# Fitting a nanobody to a bacterial beta-helix domain

The binder covers a largely hydrophobic surface of helices, strands and loops, edged with charged side chains. This surface belongs to a MannoseP isomerase/GMP-like beta-helix domain-containing protein from an Atribacteria bacterium. All structures and binding effects here are inferred by computation, not observed.

Target: MEKVSNRLVVKGDFSWDDIGSWTSMERIFPQDKDGNVVQGGHEGVDTKKCVIVNDEGLIVTIGLSDLVIVSSGDIKLIYPKKREGDLKKIIKSIANNEKYKKYL

Starting nanobody: QVQLAETGGGLVQPGGARTLSCAASESRIIVLEWGWYRQAPGKPRELVAEINKKGETNYGDSLKGRFTISRDNAANTVNLQMNNLAPEDTALYYCNAFIVVGLLLGLYWGQGTQVTVSS

Predicted starting complex, target first:
Amino acid sequence: MEKVSNRLVVKGDFSWDDIGSWTSMERIFPQDKDGNVVQGGHEGVDTKKCVIVNDEGLIVTIGLSDLVIVSSGDIKLIYPKKREGDLKKIIKSIANNEKYKKYL
Amino acid sequence: QVQLAETGGGLVQPGGARTLSCAASESRIIVLEWGWYRQAPGKPRELVAEINKKGETNYGDSLKGRFTISRDNAANTVNLQMNNLAPEDTALYYCNAFIVVGLLLGLYWGQGTQVTVSS
């Protein structure tokens, strides 16, 4: 399997069709000792099995697990990994909201 | 739709230098990580360099010291400075990037730019 050299082999072999979800980052990027994948500034206490993407500043977590947490520009996206399938639903909802469609 | 475009390829003399650039076509994106890869005929594609949002870099083992990756977050570009080029550096050079568009993450590749080192 690709686990041992996942980052190098996976990046060289992936097409963009293989990347469509935030939870896919767990097979693409290294996990830390608590099972988190962290890109950007983060500090945590009892934080486990999360995908955390922070484009600027610091995200702090306490006692959270199994979440996707993304801060991208003015957008904050937080959801349980098992609810990944609902992402399309919220994107459609935002697209139909005149006030918020600018964030898409 | 996001597209990546490499520039800066061409012919170069041994010992010469060259800067490759890669630009993303969209302005409302967040690039998490840029990478440069290369592929010579008959050889597998290999990592040249990568750089994350914090500016932390990683280089292919045989390339460290001669090549320098840098990024300009305001311009959504990445550069690869290549010094002291040798014939074994002849390859098709690709950029890639992990890019956030709205609420979605994607991996994007450029079409590549040829670098040829010949005496």

Numbering runs sequentially along each chain, without an antibody scheme. Each round makes replacements in the template, the best binder so far, and is judged against it. The template changes only where stated.

## Round 1: G102A

Can we order G102A without worrying about losing binding?

Prediction: Yes, binding should improve. In CDR3, glycine only grazes target S72, I75 and Y103, whereas alanine rests against target L104. Its methyl group may add hydrophobic contact and steady the loop. G102A enters the template.

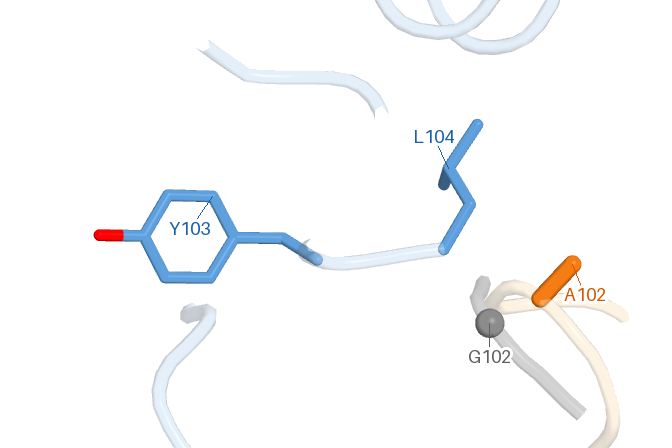
G102A near target Y103 and L104, with the old side chain gray, the new one orange and target residues blue. The close-ups each come from a single predicted structure, whose polar contacts are dashed; the text follows the consensus of the predictions, so the two can differ.

## Round 2: V100F+L103M+L105P

How does V100F+L103M+L105P change affinity?

Prediction: It probably lowers it. These CDR3 positions all contact target W22 in the template, with binder L103 also reaching target I75, L77 and I91. The variant has no reliable placement, so the cause stays unresolved.

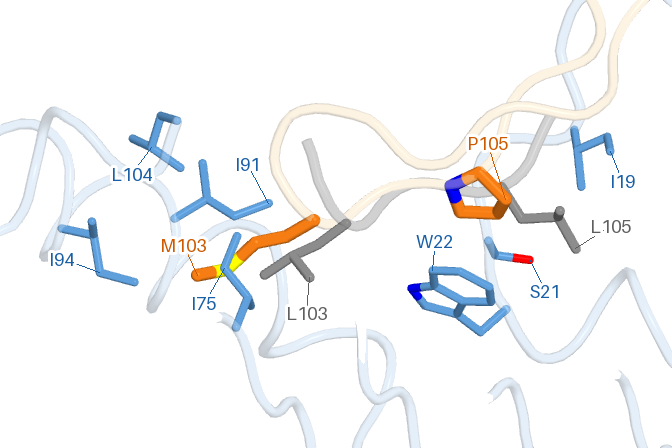
L103M and L105P near target W22, I75 and I91.

## Round 3: E33K+K54G+L105P

Does binding survive E33K+K54G+L105P intact?

Prediction: Yes, and it improves. The binder shifts. CDR1 position 33 gives up its salt bridge to target R7 but stays against F29, while CDR2 position 54 leaves target G40. Proline, lacking an amide hydrogen, loses leucine's backbone hydrogen bond to target G20 and sits on S21 and W22. It may stiffen CDR3, but no replacement earns separate credit. All three join the template.

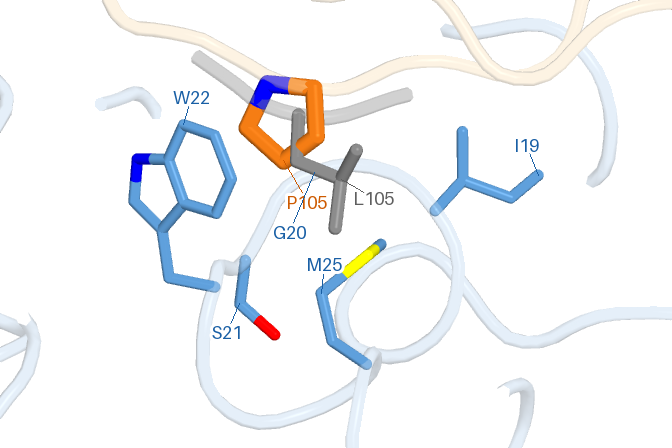
L105P near target G20, S21 and W22.

## Round 4: V100F

Is V100F neutral for binding?

Prediction: No, it is detrimental. Phenylalanine keeps valine's contact with target W22 and adds V70 and S72, but the binder moves and its L103 loses target I75. The ring may be too bulky here.

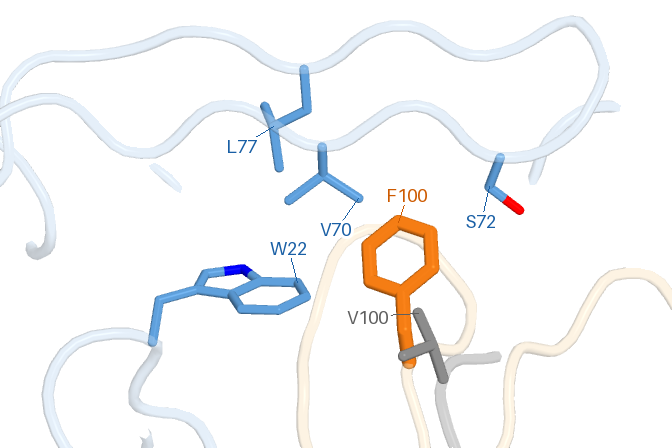
V100F near target W22, V70 and S72.

## Round 5: P105D

What would you expect if P105D were tested against the target?

Prediction: Expect weaker binding. Aspartate touches target S21 and W22 as proline does, but the binder shifts, its K53 leaving target D55. A charge is probably costly beside the tryptophan ring.

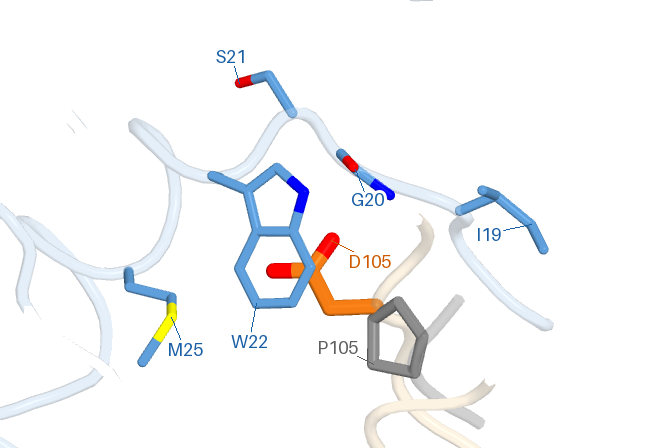
P105D near target S21 and W22.

## Round 6: L32P

Can we order L32P without risking binding?

Prediction: No, binding likely drops. In CDR1, leucine lies against target M25, F29 and V53; proline meets only D55 in a shifted pose. Losing that hydrophobic packing, or constraining the backbone, could explain the decline.

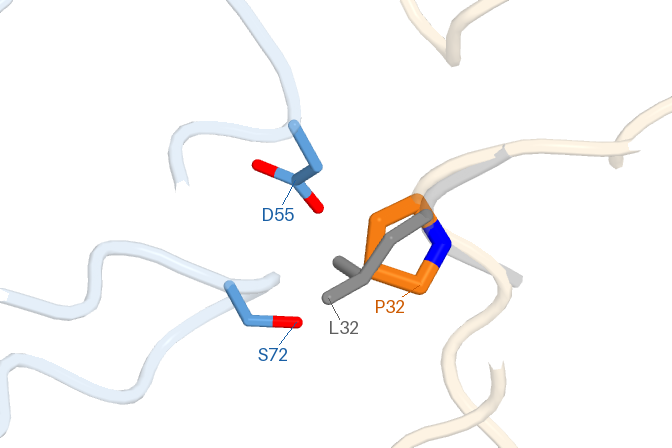
L32P near target D55 and S72, with the old binder laid onto the new pose.

## Round 7: I30L+F98K+P105G

What does I30L+F98K+P105G do to affinity?

Prediction: It probably lowers it sharply. No dependable pose emerges. In the template, binder I30 touches target D55 and S72, and binder F98 nestles against target M25, I28 and F29. Lysine seems unsuited to that oily patch, though it is not tested alone.

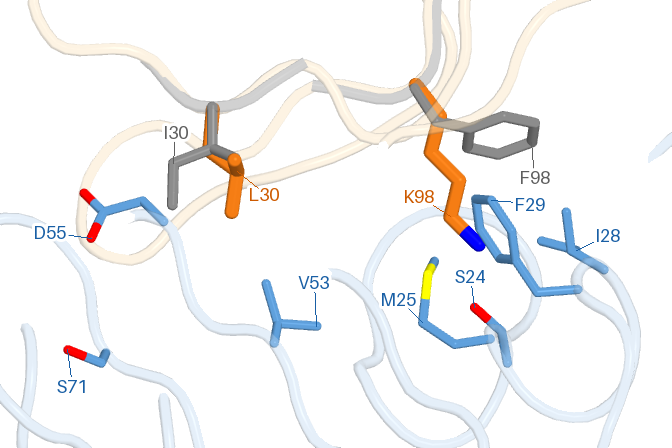
I30L and F98K near target M25, F29 and D55, with the variant laid onto the earlier pose.

## Round 8: L103Y

Does binding come through L103Y intact?

Prediction: No, it weakens greatly. Tyrosine keeps leucine's contacts, reaches target I94 and hydrogen-bonds to the backbone of target Y103. Binder R28 loses its hydrogen bond to the backbone of target K102. These contacts hardly explain so large a drop; the ring may crowd the pocket.

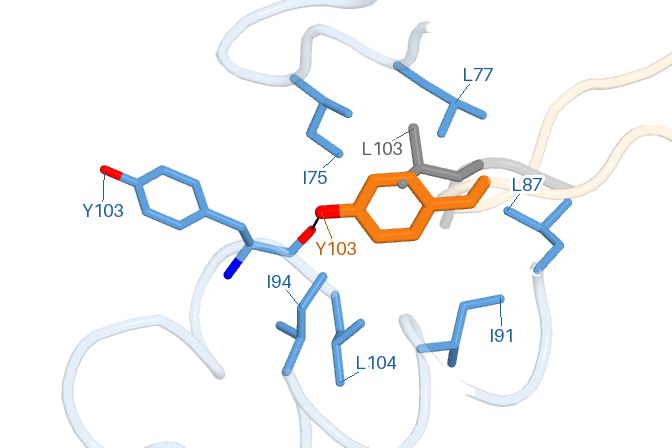
L103Y near target I75, L77, I91 and I94.

## Round 9: F98D+P105Y+G106I

Is F98D+P105Y+G106I a neutral change?

Prediction: No, it is highly detrimental. The complex cannot be modelled with confidence. Aspartate replaces a ring suited to target M25, I28 and F29, while bulk arrives at binder 105 and at 106, which only brushes target I19 in the template. Any of these could contribute.

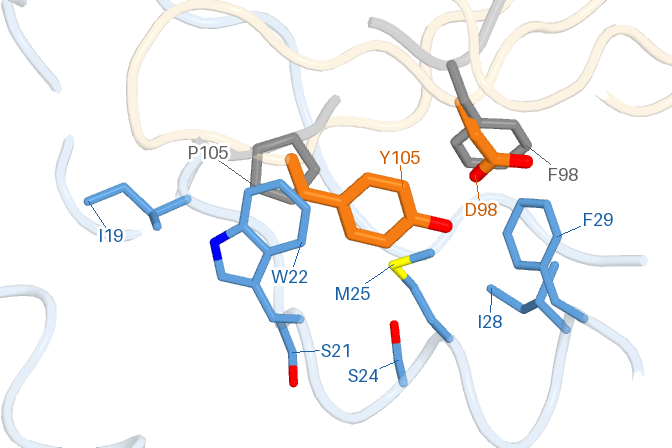
F98D and P105Y near target W22, M25 and F29.

## Round 10: K33M+K53G+P105G

What would you expect from K33M+K53G+P105G?

Prediction: Weaker binding, most likely. Methionine stays against target F29, but glycine 53 drops lysine's packing and hydrogen bond with target D55. Glycine 105 trades packing for a backbone hydrogen bond to target S21. The binder shifts, and the paired glycines may leave its loops too loose.

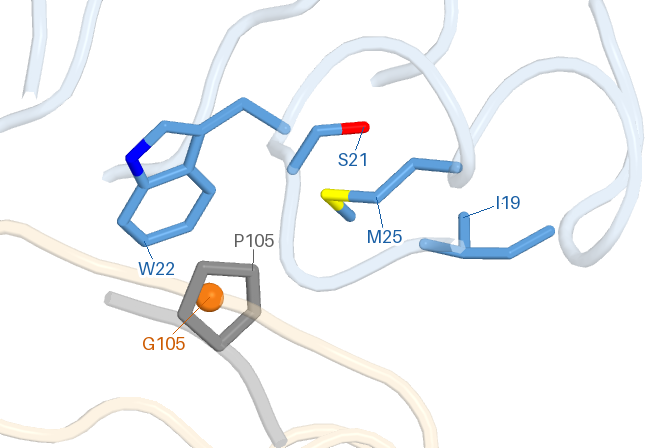
P105G near target S21 and W22.

## Round 11: K33I+L103E+P105H

Can we order K33I+L103E+P105H without worry?

Prediction: No, binding likely falls steeply. The variant's placement is uncertain. Glutamate replaces a leucine surrounded by target I75, L77, I91 and L104, where burying charge should be costly, although the other replacements may share the blame.

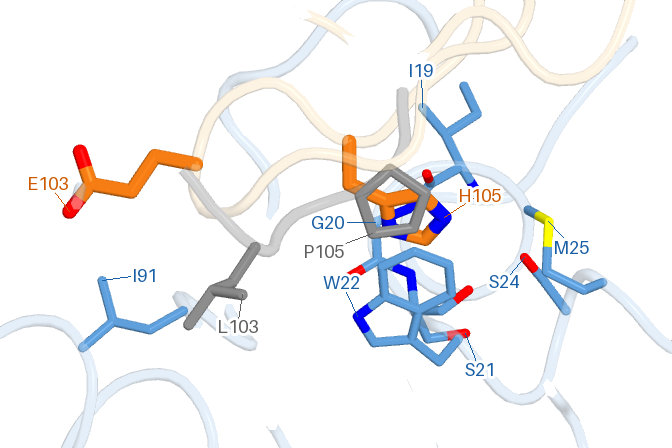
L103E and P105H near target W22 and I91, with the variant laid onto the earlier pose.

## Round 12: P105I

How does P105I change affinity?

Prediction: It probably leaves it about unchanged. Isoleucine keeps target S21 and W22 and adds M25, while binder L104 loses target L87. Proline stays in the template, but its ring appears dispensable if another aliphatic side chain takes over.

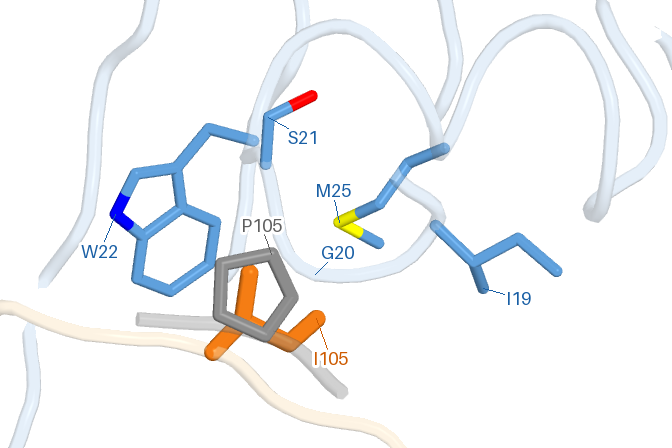
P105I near target S21, W22 and M25.

## Round 13: K53G+F98G+P105G

Does binding survive K53G+F98G+P105G intact?

Prediction: No, it weakens. The binder loses these positions' hold on target D55, the M25 patch and W22, and the glycines merely skim the surface in a shifted pose. Lost packing and added flexibility are both plausible causes.

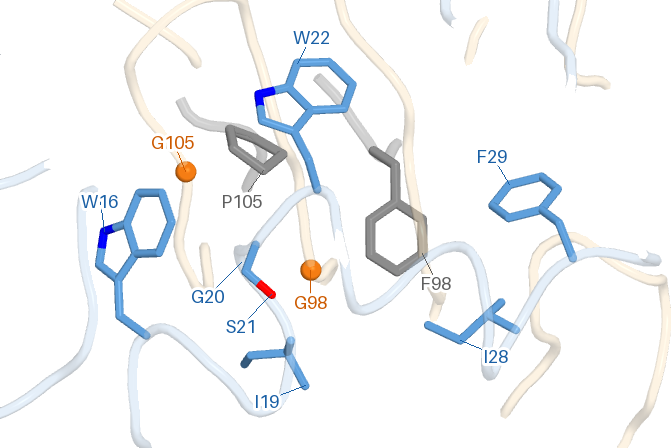
F98G and P105G near target I19, G20 and W22.

## Round 14: L32Q+F98Y+L107F

Is L32Q+F98Y+L107F neutral for binding?

Prediction: No, it is very damaging. No trustworthy pose results. Binder positions 32 and 98, which share target M25 and F29, both turn more polar, while 107 grows beside target F14. Their effects cannot be separated.

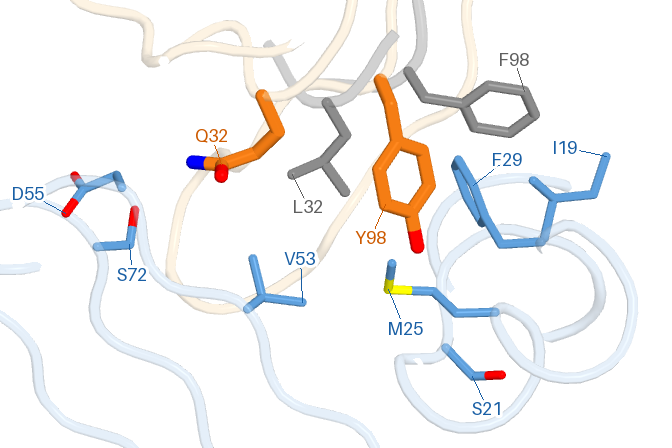
L32Q and F98Y near target M25, F29 and V53.

## Round 15: K53Y

What would you expect if the binder carried K53Y?

Prediction: Expect roughly unchanged binding. Tyrosine preserves lysine's contacts with target D55 and, as the binder shifts, adds packing on Q39 and G40 and a backbone hydrogen bond to Q39. The extra contacts bring no clear benefit, and the template keeps lysine.

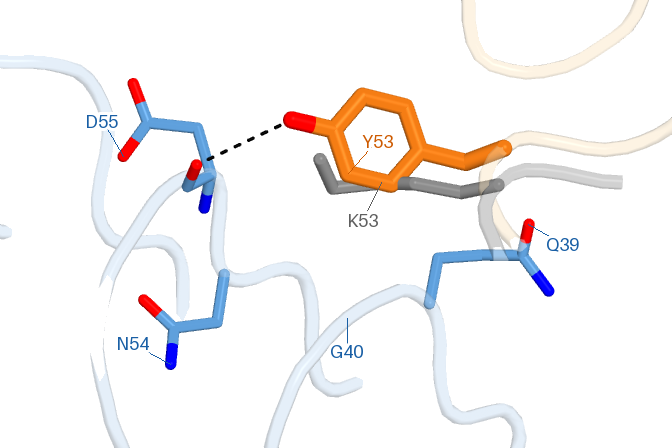
K53Y near target Q39, G40 and D55.

## Round 16: L32K+K53Y+A102F

Can we order L32K+K53Y+A102F without losing binding?

Prediction: No, binding likely drops a long way. The pose is unresolved. Since K53Y is tolerated alone, suspicion falls on the charge facing target M25, F29 and V53, or the ring replacing alanine beside target L104.

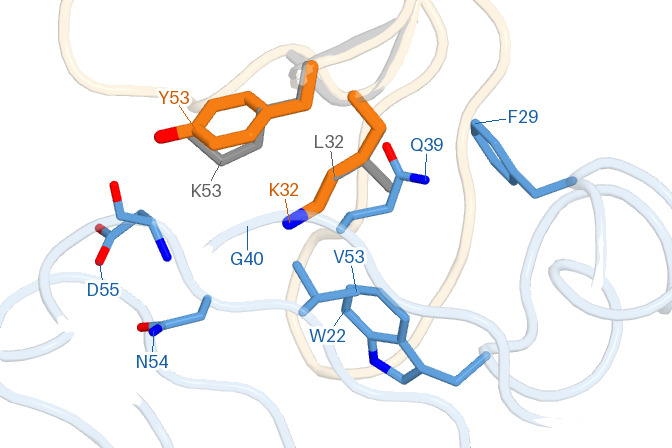
L32K and K53Y near target F29, V53 and D55, with the variant laid onto the earlier pose.

## Round 17: I30N

How does I30N affect affinity?

Prediction: It probably changes little. Isoleucine's packing against target D55 and S72 gives way to a hydrogen bond with S72, in a different pose. This polar edge seems to accept either chemistry. The template keeps isoleucine.

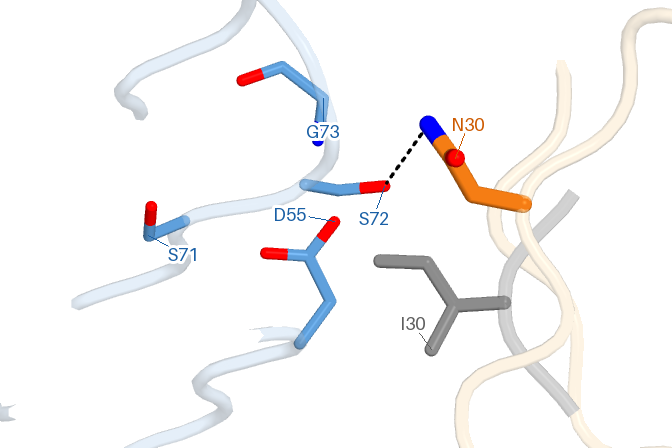
I30N near target D55 and S72.

## Round 18: I30N+N52F+E56R

Does binding survive I30N+N52F+E56R intact?

Prediction: Yes, and it improves greatly. Asparagine 30 now hydrogen-bonds to target D55 and S72. In CDR2, phenylalanine covers target Q39, which the old asparagine hardly reaches, and G40; arginine also meets G40, where glutamate has no lasting contact. The binder shifts, its K33 hydrogen-bonding to target Q39 and its K53 backbone pairing with that of target D55. Because I30N alone is neutral, the CDR2 pair probably matters, perhaps in concert with it. All three enter the template.

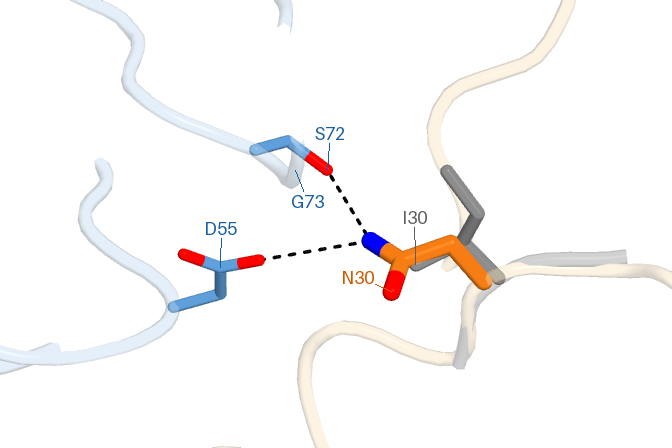
I30N near target D55, S72 and G73, with the old binder laid onto the new pose.

## Round 19: F52Q+L103V+L107Y

Is F52Q+L103V+L107Y a neutral change?

Prediction: No, it is strongly detrimental. Glutamine hydrogen-bonds to target Q39 but abandons G40. The shorter valine gains target L77 but loses I91 and L104, and tyrosine leaves target W16 and I19 for I28. Binder N30 loses its hydrogen bonds as the pose shifts, so the damage may be spread across the loops.

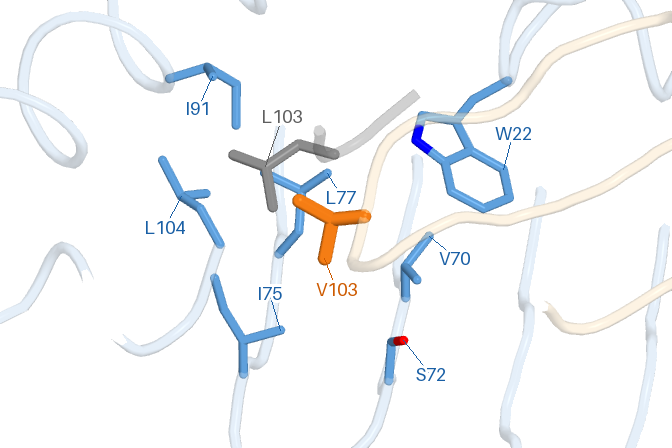
L103V near target W22, I75, L77 and I91.

## What this target wants

The best design comes from round 18 and carries I30N+E33K+N52F+K54G+E56R+G102A+L105P. Its interface is confidently modelled, and it is predicted to bind far better than the start.

Final nanobody: QVQLAETGGGLVQPGGARTLSCAASESRINVLKWGWYRQAPGKPRELVAEIFKGGRTNYGDSLKGRFTISRDNAANTVNLQMNNLAPEDTALYYCNAFIVVALLPGLYWGQGTQVTVSS

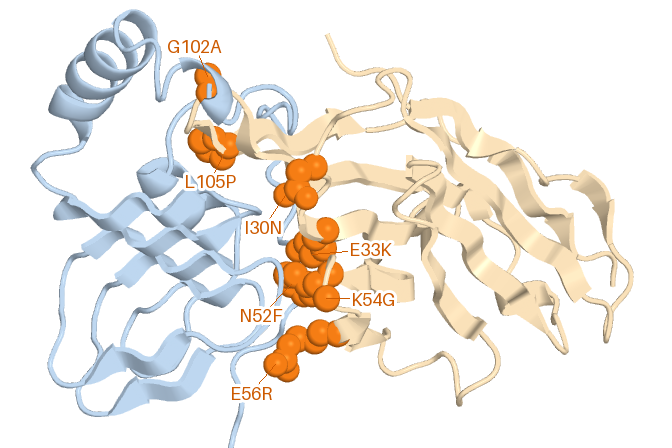
The final complex, with the target pale blue, the binder pale orange and side chains that differ from the start as orange spheres.

The predictions favor a hydrophobic CDR3 fitted around target W22. Binder F98 covers target W22, M25 and V53, with compact V100 alongside and small A102 against target L104. Binder L103 lies among target I75, I91 and L104, its backbone hydrogen-bonded to W22. Binder 105 suits proline or isoleucine, and binder L107 rests on target W16 and I19.

At the edge, they favor keeping binder L32 against target V53, with binder N30 and the backbone of 53 and 54 hydrogen-bonding to target D55. Binder F52 and R56, favored only in combination, cover target G40.

They disfavor larger rings at binder 100 and 103, aspartate at 105 and proline at 32. Combinations that remove F98, introduce several glycines or put charge on the hydrophobic patches also fare poorly, and extra contacts alone do not ensure stronger predicted binding.